Nanobody design against a bacterial DNA-binding protein

The binder, a nanobody, covered a largely helical surface of a bacterial DNA-binding protein, along with an adjoining loop. This surface mixed charged side chains with aliphatic and aromatic ones. The target sequence shown may be a single domain of the protein.

Target sequence: MVDVGKQIDYWRTGGDEDFAAAESLLEKDHLRHSLFFMHLAIEKMLKAHVTRQTRDVPPRIHNLIRLAEIAKLKLDEERKEFLREFGAYQLEGRYPDFVQVPVESGLARDEMSRAGEMLIWLKKQL

Starting nanobody: QVQLQESGGGLVQPGGSLRLSCAASGSIIRGYVVGWYRQAPGKQREPVAISRGPGRVSYAEPVKGRFTISRDNAQNKVYLQMNSLKPEDTAVYYCWLYDLDSDSLSWGQGTQVTVSS

A model of the two together, with the target as the first chain:
């Protein structure tokens, strides 16, 4: 039997911790890894919503749009597009060398702002 | 399973331009990471460009300012516009796609670009 309340707290807290890690990494100019942890924070917060909706362990998937659909979140087009774009950052810490392209600081800082706003919104919907 | 087919390569003089095309089948490219890498004979594979979404593109330093990656989601294609080509751009160019559902990269057979007088 899944303890739903404990599982929601696990995912939410993990999301907050990953976002804090992303902030620290950005401050130290570790741009690709910061983006990766921004993605993890969003993914974990979505898994908190999945747990609340299904009352069961979330699936082991990384597709943010798919997680939002399973959680039955009502998203406008802007938030859907955000989730599509941010799914891309799951690879920043995992790309093989021959596909790794440098990330610019301006991009990473813009993405931090977007991720922070989305996380605030997602937490309010819990 | 995603299948990718590159085209548009050829022989071009230094300073010339080529537009590479990559057709995807078996999955749609919308919402996924796509990009290009290249490999010259006897050299390691190296990155060229990545598109993470509209306005979310990045380029390897040797091609920055000369190459432009783009997508056509309606035709399920990725493009690489290559301008101001140099002999050191000579390579086989591969497009790739990261499939979030299978957690894997796929790439095609490649297309040869030769820049030579």
């Amino acid at each position: 039997m899944v303890d739903v309340g404990k599982q929601i707290d696990y995912w939410r807290t993990g999301g907050d911790e990953d976002f804090a890690a992303a902030e620290s990494l950005l401050e130290k100019d570790h741009l690709r890894h910061s983006l990766f942890f921004m993605h993890l924070a969003i993914e974990k917060m979505l898994k908190a919503h999945v747990t609340r909706q299904t009352r069961d362990v979330p699936p082991r998937i990384h597709n943010l749009i798919r997680l939002a659909e399973i959680a039955k979140l009502k998203l406008d087009e802007e938030r859907k597009e955000f989730l599509r774009e941010f799914g891309a950052y799951q690879l920043e810490g995992r790309y093989p060398d021959f596909v790794q392209v440098p990330v610019e600081s301006g991009l990473a800082r813009d993405e931090m702002s977007r991720a922070g706003e989305m996380l605030i919104w997602l937490k309010k919907q819990l | 399973q995603v299948q990718l087919q590159e085209s548009g390569g050829g022989l071009v003089q230094p300073g010339g331009s080529l537009r590479l095309s990559c057709a995807a089948s078996g999955s749609i490219i919308r919402g996924y990471v796509v990009g290009w890498y290249r490999q010259a004979p006897g050299k390691q594979r190296e990155p060229v460009a990545i598109s993470r979404g509209p306005g979310r593109v990045s380029y390897a330093e040797p091609v920055k300012g000369r190459f432009t990656i783009s997508r056509d989601n309606a035709q399920n294609k990725v493009y690489l516009q290559m301008n101001s080509l140099k002999p050191e751009d000579t390579a086989v160019y591969y497009c790739w796609l990261y499939d979030l559902d299978s957690d894997s990269l796929s790439w095609g057979q490649g297309t040869q670009v030769t820049v030579s007088s």

All structures and effects described here were computed, and none was confirmed by experiment. Residues are numbered sequentially along each chain, not by an antibody numbering scheme.

In the starting model, the binder's CDR1 lay by target E81, R84 and A88. CDR2 faced target E85, Y89, E92 and E111, while CDR3 met target Q90 and L91. Framework residues reached the target stretch from F98 to E104. Each new design was made from the best so far, called the working design, and compared with it.

Design 1. The CDR3 replacement L105E was predicted to improve binding. Neither the leucine nor the glutamate kept a lasting contact with the target, but the interface shifted elsewhere. Binder V33, P47 and I50 gained packing against target L91, D97 and F98, respectively. Binder Y37 left target F98, binder S58 stopped packing against target V101, and binder Y98 lost its hydrogen bond to target Q90. Glutamate generally suits an exposed position better than leucine, though the contacts gave no direct explanation for the gain. This became the working design.

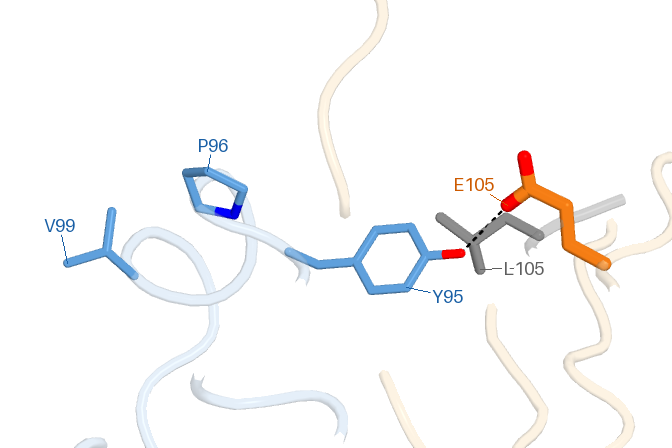
L105E is shown near target Y95, P96 and V99, with the old side chain in gray, the new one in orange and target residues in blue. Throughout, dashed lines are the polar contacts of just the one model drawn; some don't hold up in repeat predictions, and the text doesn't count them.

Design 2. R30Y+V57H+Y98F outperformed the working design in silico. In CDR1, binder R30 had placed a positive charge near target R84, whereas tyrosine packed against that arginine, plausibly relieving repulsion. In CDR2, V57 had only grazed target L107, and histidine made no persistent contact. In CDR3, phenylalanine kept the tyrosine's packing against target L91 and Y95, so the hydroxyl appeared dispensable. Binder R52 also gained a hydrogen bond to the backbone of target V101 and packing against target V103, while binder S58 traded its hydrogen bond to that backbone for packing. No single replacement could be credited, and all three were carried forward.

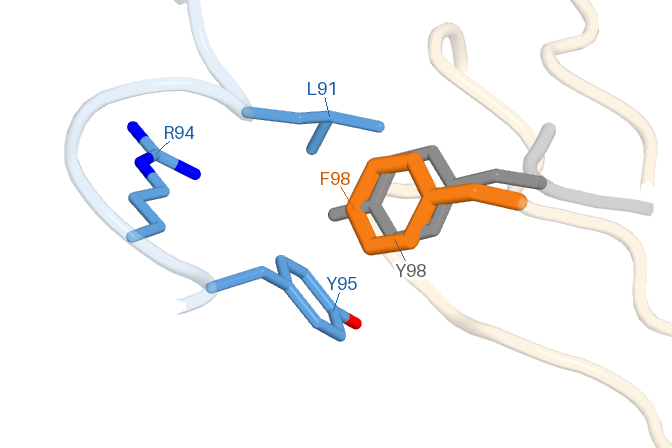
Binder Y98F is shown with target L91, R94 and Y95.

Design 3. I50L+R52Y+D103N was predicted to impair binding severely. The variant could not be placed reliably on the target, so only the former contacts could be read. In CDR2, I50 had rested against target F98 and V101. Binder R52 had formed a salt bridge with target E92, hydrogen-bonded to the V101 backbone and packed against A88, Y89 and V103. In CDR3, D103 had paired with target R94. Tyrosine and asparagine could not supply those charges, and leucine changed the branching at a packed position. Any of these might have contributed, and none was kept.

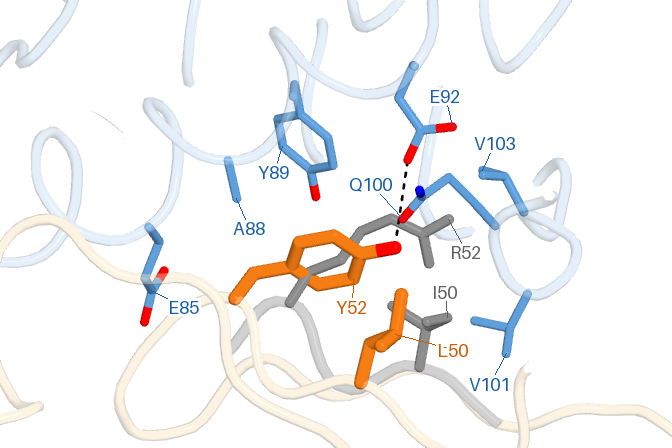
R52Y and I50L are shown with target residues including Y89, E92, V101 and V103.

Design 4. With D103E, computed binding was essentially unchanged. The longer CDR3 side chain kept its negative charge but gave up the salt bridge to target R94 and lay against target H62 instead. Either that bridge contributed little or the new contact made up for it. The working design retained D103.

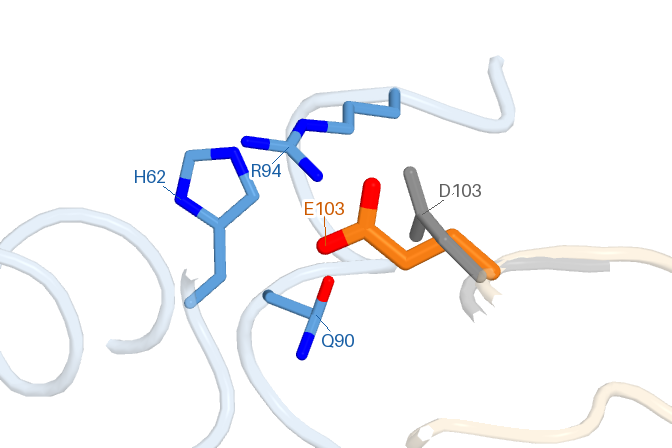
D103E is shown with target H62, Q90 and R94.

Design 5. I50L+R52F+R56Q, all in CDR2, underperformed by a wide margin in silico. No trustworthy bound arrangement emerged. Besides altering binder I50 and R52 again, this design removed R56, which had formed salt bridges with target E85 and E111 and packed against L107, although it sat near the like-charged R114. Neutral side chains now replaced both arginines that had faced the target's glutamates. Lost charge pairing was a likely cause, but the individual effects could not be separated. The design was set aside.

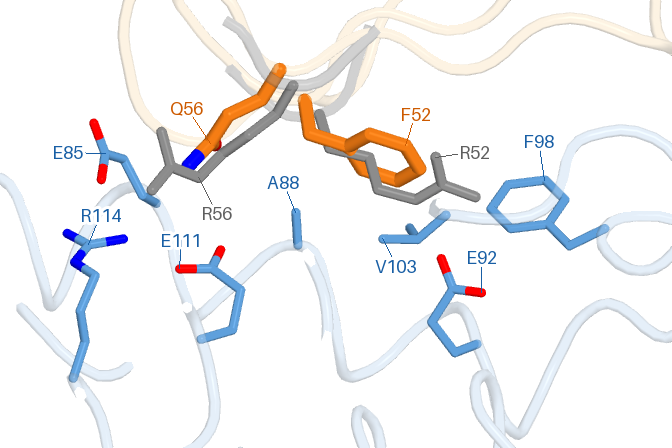
R52F and R56Q are shown, with the variant laid onto the earlier design's pose, near target E85, E92, E111 and R114.

Design 6. G53A left predicted binding about the same. The CDR2 glycine had made no regular contact, and the added methyl group touched target E85. There was evidently room for a small side chain, but a methyl group probably had little to offer a charged neighbor. Glycine stayed.

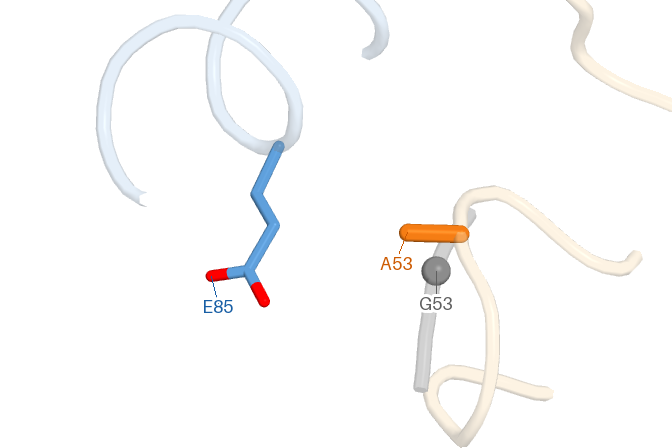
G53A is shown beside target E85.

Design 7. I50V was expected to have little effect on affinity. Valine, one carbon smaller but branched at the same point, preserved this CDR2 position's packing against target F98 and V101. The hydrophobic patch thus seemed to accept either side chain. The working design kept isoleucine.

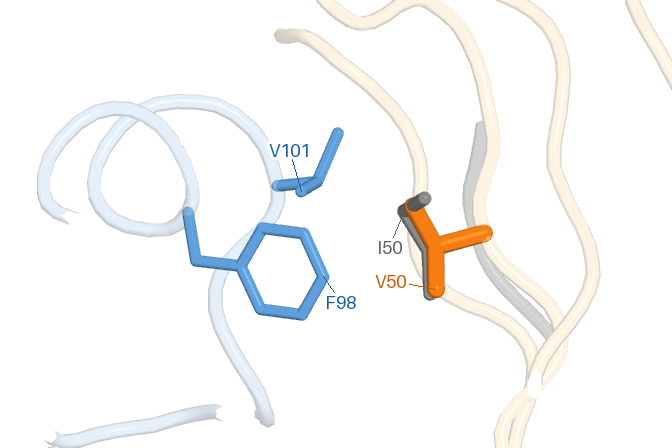
I50V is shown against target F98 and V101.

Design 8. Computed binding went down with G55D+S102A+E105Q. Binder positions 55 in CDR2 and 102 in CDR3 lacked stable target contacts both before and after. Binder E105 had by now acquired a hydrogen bond to target Y95, which glutamine did not maintain. Elsewhere, binder R56 lost its salt bridge to target E85, and binder R52 lost its hold on target V101 and V103. New packing of binder R56 against target E111, and of binder L100 against target L91, apparently did not compensate. An aspartate next to R56 might have disturbed its pairing, but this was not tested alone. The replacements were dropped.

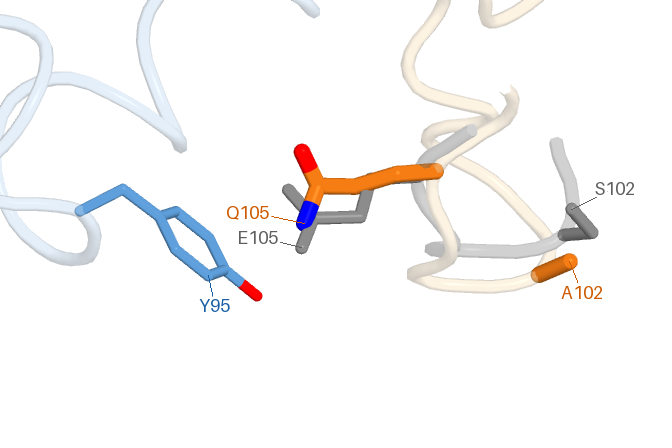
E105Q and S102A are shown with target Y95.

Design 9. V33A was predicted to diminish binding. The CDR1 valine had fitted against target A88 and L91, which the shorter alanine hardly reached. Binder R52 also lost its contacts with target V101 and V103, and binder S58 lost a hydrogen bond to the backbone of target P102. The valine therefore seemed both to fill a hydrophobic space and to help seat CDR2, and it was retained.

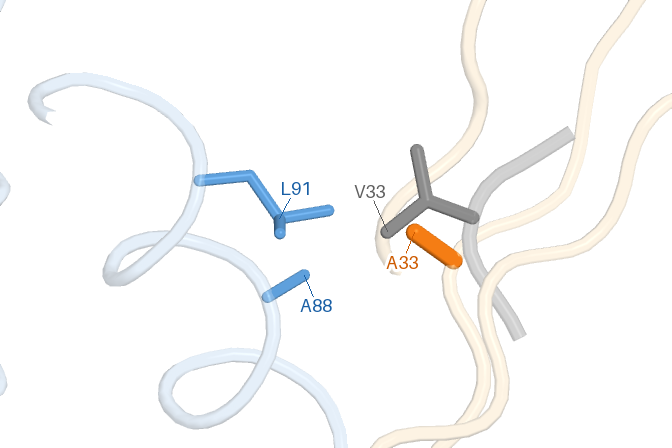
V33A is shown with target A88 and L91.

Design 10. R56E was expected to reduce affinity drastically. The prediction no longer settled on a credible complex. Charge reversal at this CDR2 position put a carboxylate where arginine had bridged target E85 and E111, presumably turning attraction into repulsion. Any benefit from nearby target R114 was evidently insufficient. Because this replacement stood alone, it showed directly that the prediction was sensitive to position 56. Arginine remained.

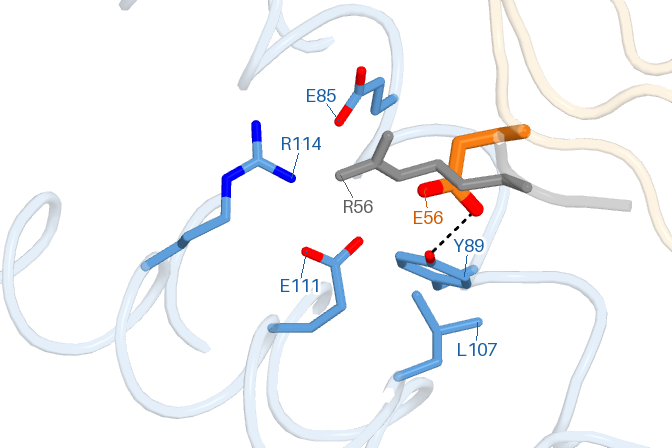
R56E is shown with target E85, L107, E111 and R114.

Design 11. For V33L+R56H+D101H, computed binding went down sharply. The binding geometry was too uncertain to assign new contacts. Leucine in CDR1 might have crowded target A88 and L91. Histidine, shorter than arginine and mostly uncharged, was unlikely to reproduce binder R56's bridges to target E85 and E111. In CDR3, D101 had hydrogen-bonded to target N63 and paired with target R66, and its negative charge was also removed. The loss could not be traced to one position, and the working design stood.

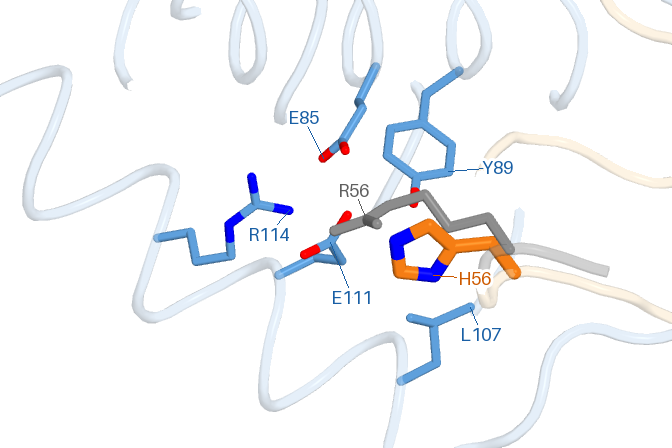
R56H is shown with target E85, L107, E111 and R114.

Design 12. R52Y+Y59A+D103S greatly underperformed in silico. Again, the model found no dependable placement. Binder Y59 in CDR2 had only brushed target Q100, V101 and P102, and the bridge from binder D103 to target R94 had proved replaceable in design 4. Suspicion therefore fell on losing binder R52 and its pairing with target E92. Every design with an aromatic ring there had fared very poorly, although each carried other replacements too. This one was also discarded.

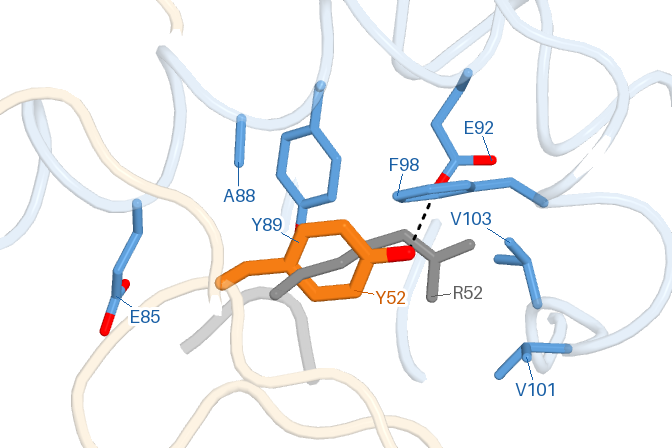
R52Y is shown with target residues including Y89, E92, V101 and V103.

Design 13. Y30L+G55F+F98V was predicted to impair binding. Leucine at CDR1 position 30 still packed against target R84, and phenylalanine at CDR2 position 55 found no consistent partner. In CDR3, valine kept the contact with target L91 but no longer reached Y95 as binder F98 had. Binder R52 again let go of target V101 and V103. Binder L100, D101 and E105 gained packing against target L91, N63 and Y95, respectively, without rescuing the design. Losing the ring at binder position 98 was a plausible but unisolated cause, and nothing was carried forward.

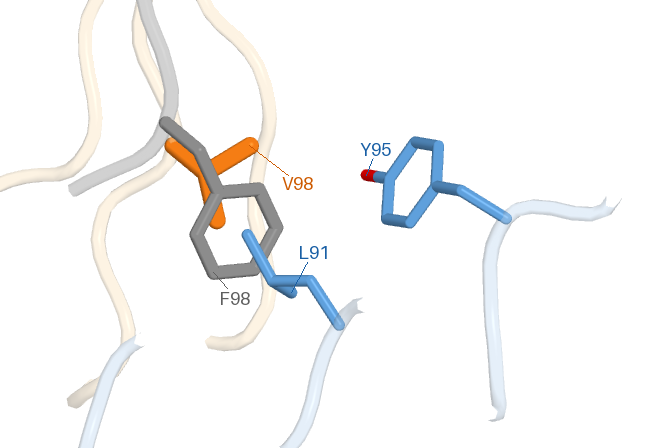
Binder F98V is shown with target L91 and Y95.

Design 14. Y32S was predicted to boost binding. Neither side chain at this CDR1 position engaged the target steadily, but nearby binder Y30 gained hydrogen bonds to target E81 and R84. The effect was probably indirect, with the smaller residue perhaps letting the loop settle differently. This became the working design.

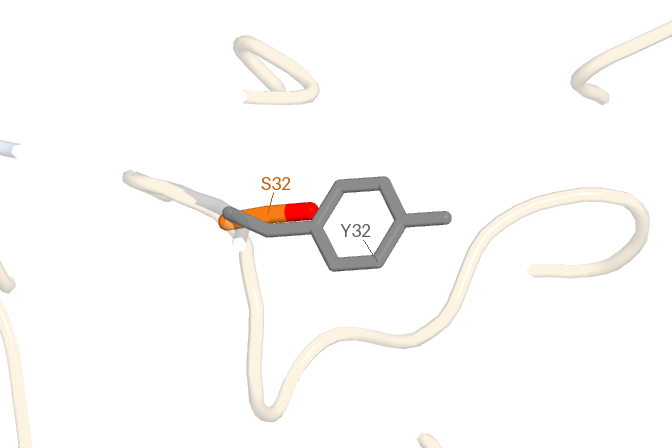
Y32S is shown with no target residue close enough to be drawn.

Design 15. Y30A performed about as well as the working design in silico. Alanine gave up the CDR1 tyrosine's hydrogen bonds to target E81 and R84, together with its packing against R84. These contacts therefore seemed to add little, which cast doubt on them as the explanation for design 14. Tyrosine was kept.

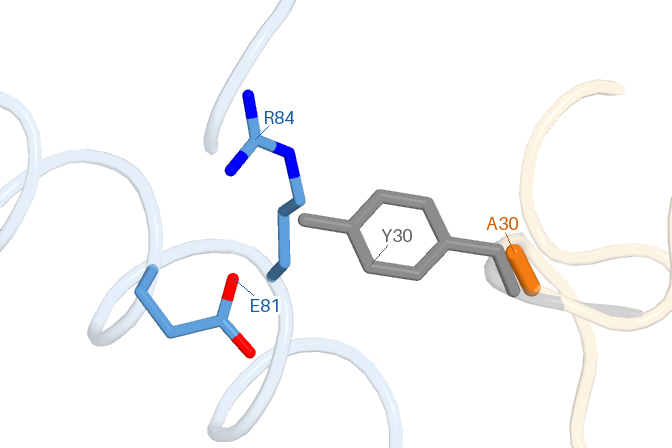
Y30A is shown with target E81 and R84.

The best overall was design 14, carrying R30Y+Y32S+V57H+Y98F+L105E. It far outperformed the starting nanobody in silico, and its interface was predicted with confidence.

Final nanobody: QVQLQESGGGLVQPGGSLRLSCAASGSIIYGSVVGWYRQAPGKQREPVAISRGPGRHSYAEPVKGRFTISRDNAQNKVYLQMNSLKPEDTAVYYCWLFDLDSDSESWGQGTQVTVSS

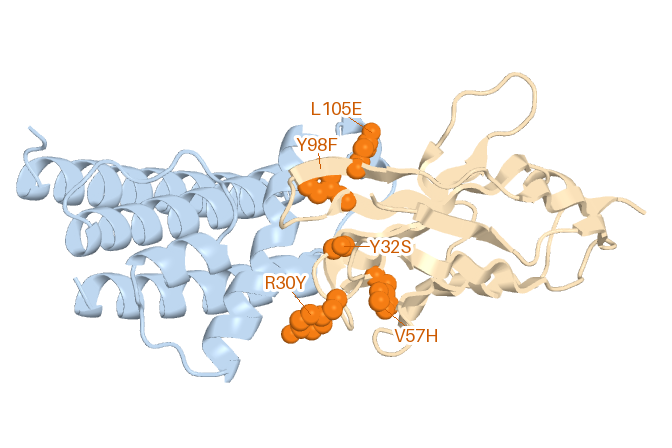
The final complex is shown with the target in pale blue, the binder in pale orange and the side chains that differ from the start as orange spheres.

Taken together, the predictions favored long, positively charged CDR2 side chains facing the target's glutamates. The clearest case was binder R56 against target E85 and E111. Binder R52 against target E92 and the V101 backbone also appeared important, though it was never replaced alone. Beside these, the models favored fitted hydrophobic packing: valine at binder position 33 against target A88 and L91, isoleucine or valine at 50 against target F98 and V101, and probably an aromatic ring at 98 against target L91 and Y95.

At the margins, the predictions preferred serine to tyrosine at binder position 32 and glutamate to leucine at 105, while tolerating alanine at 30 or 53 and glutamate at 103. They argued against reversing the charge at 56 or shrinking 33 to alanine and, less conclusively, against neutral replacements for either CDR2 arginine or a positive charge beside target R84.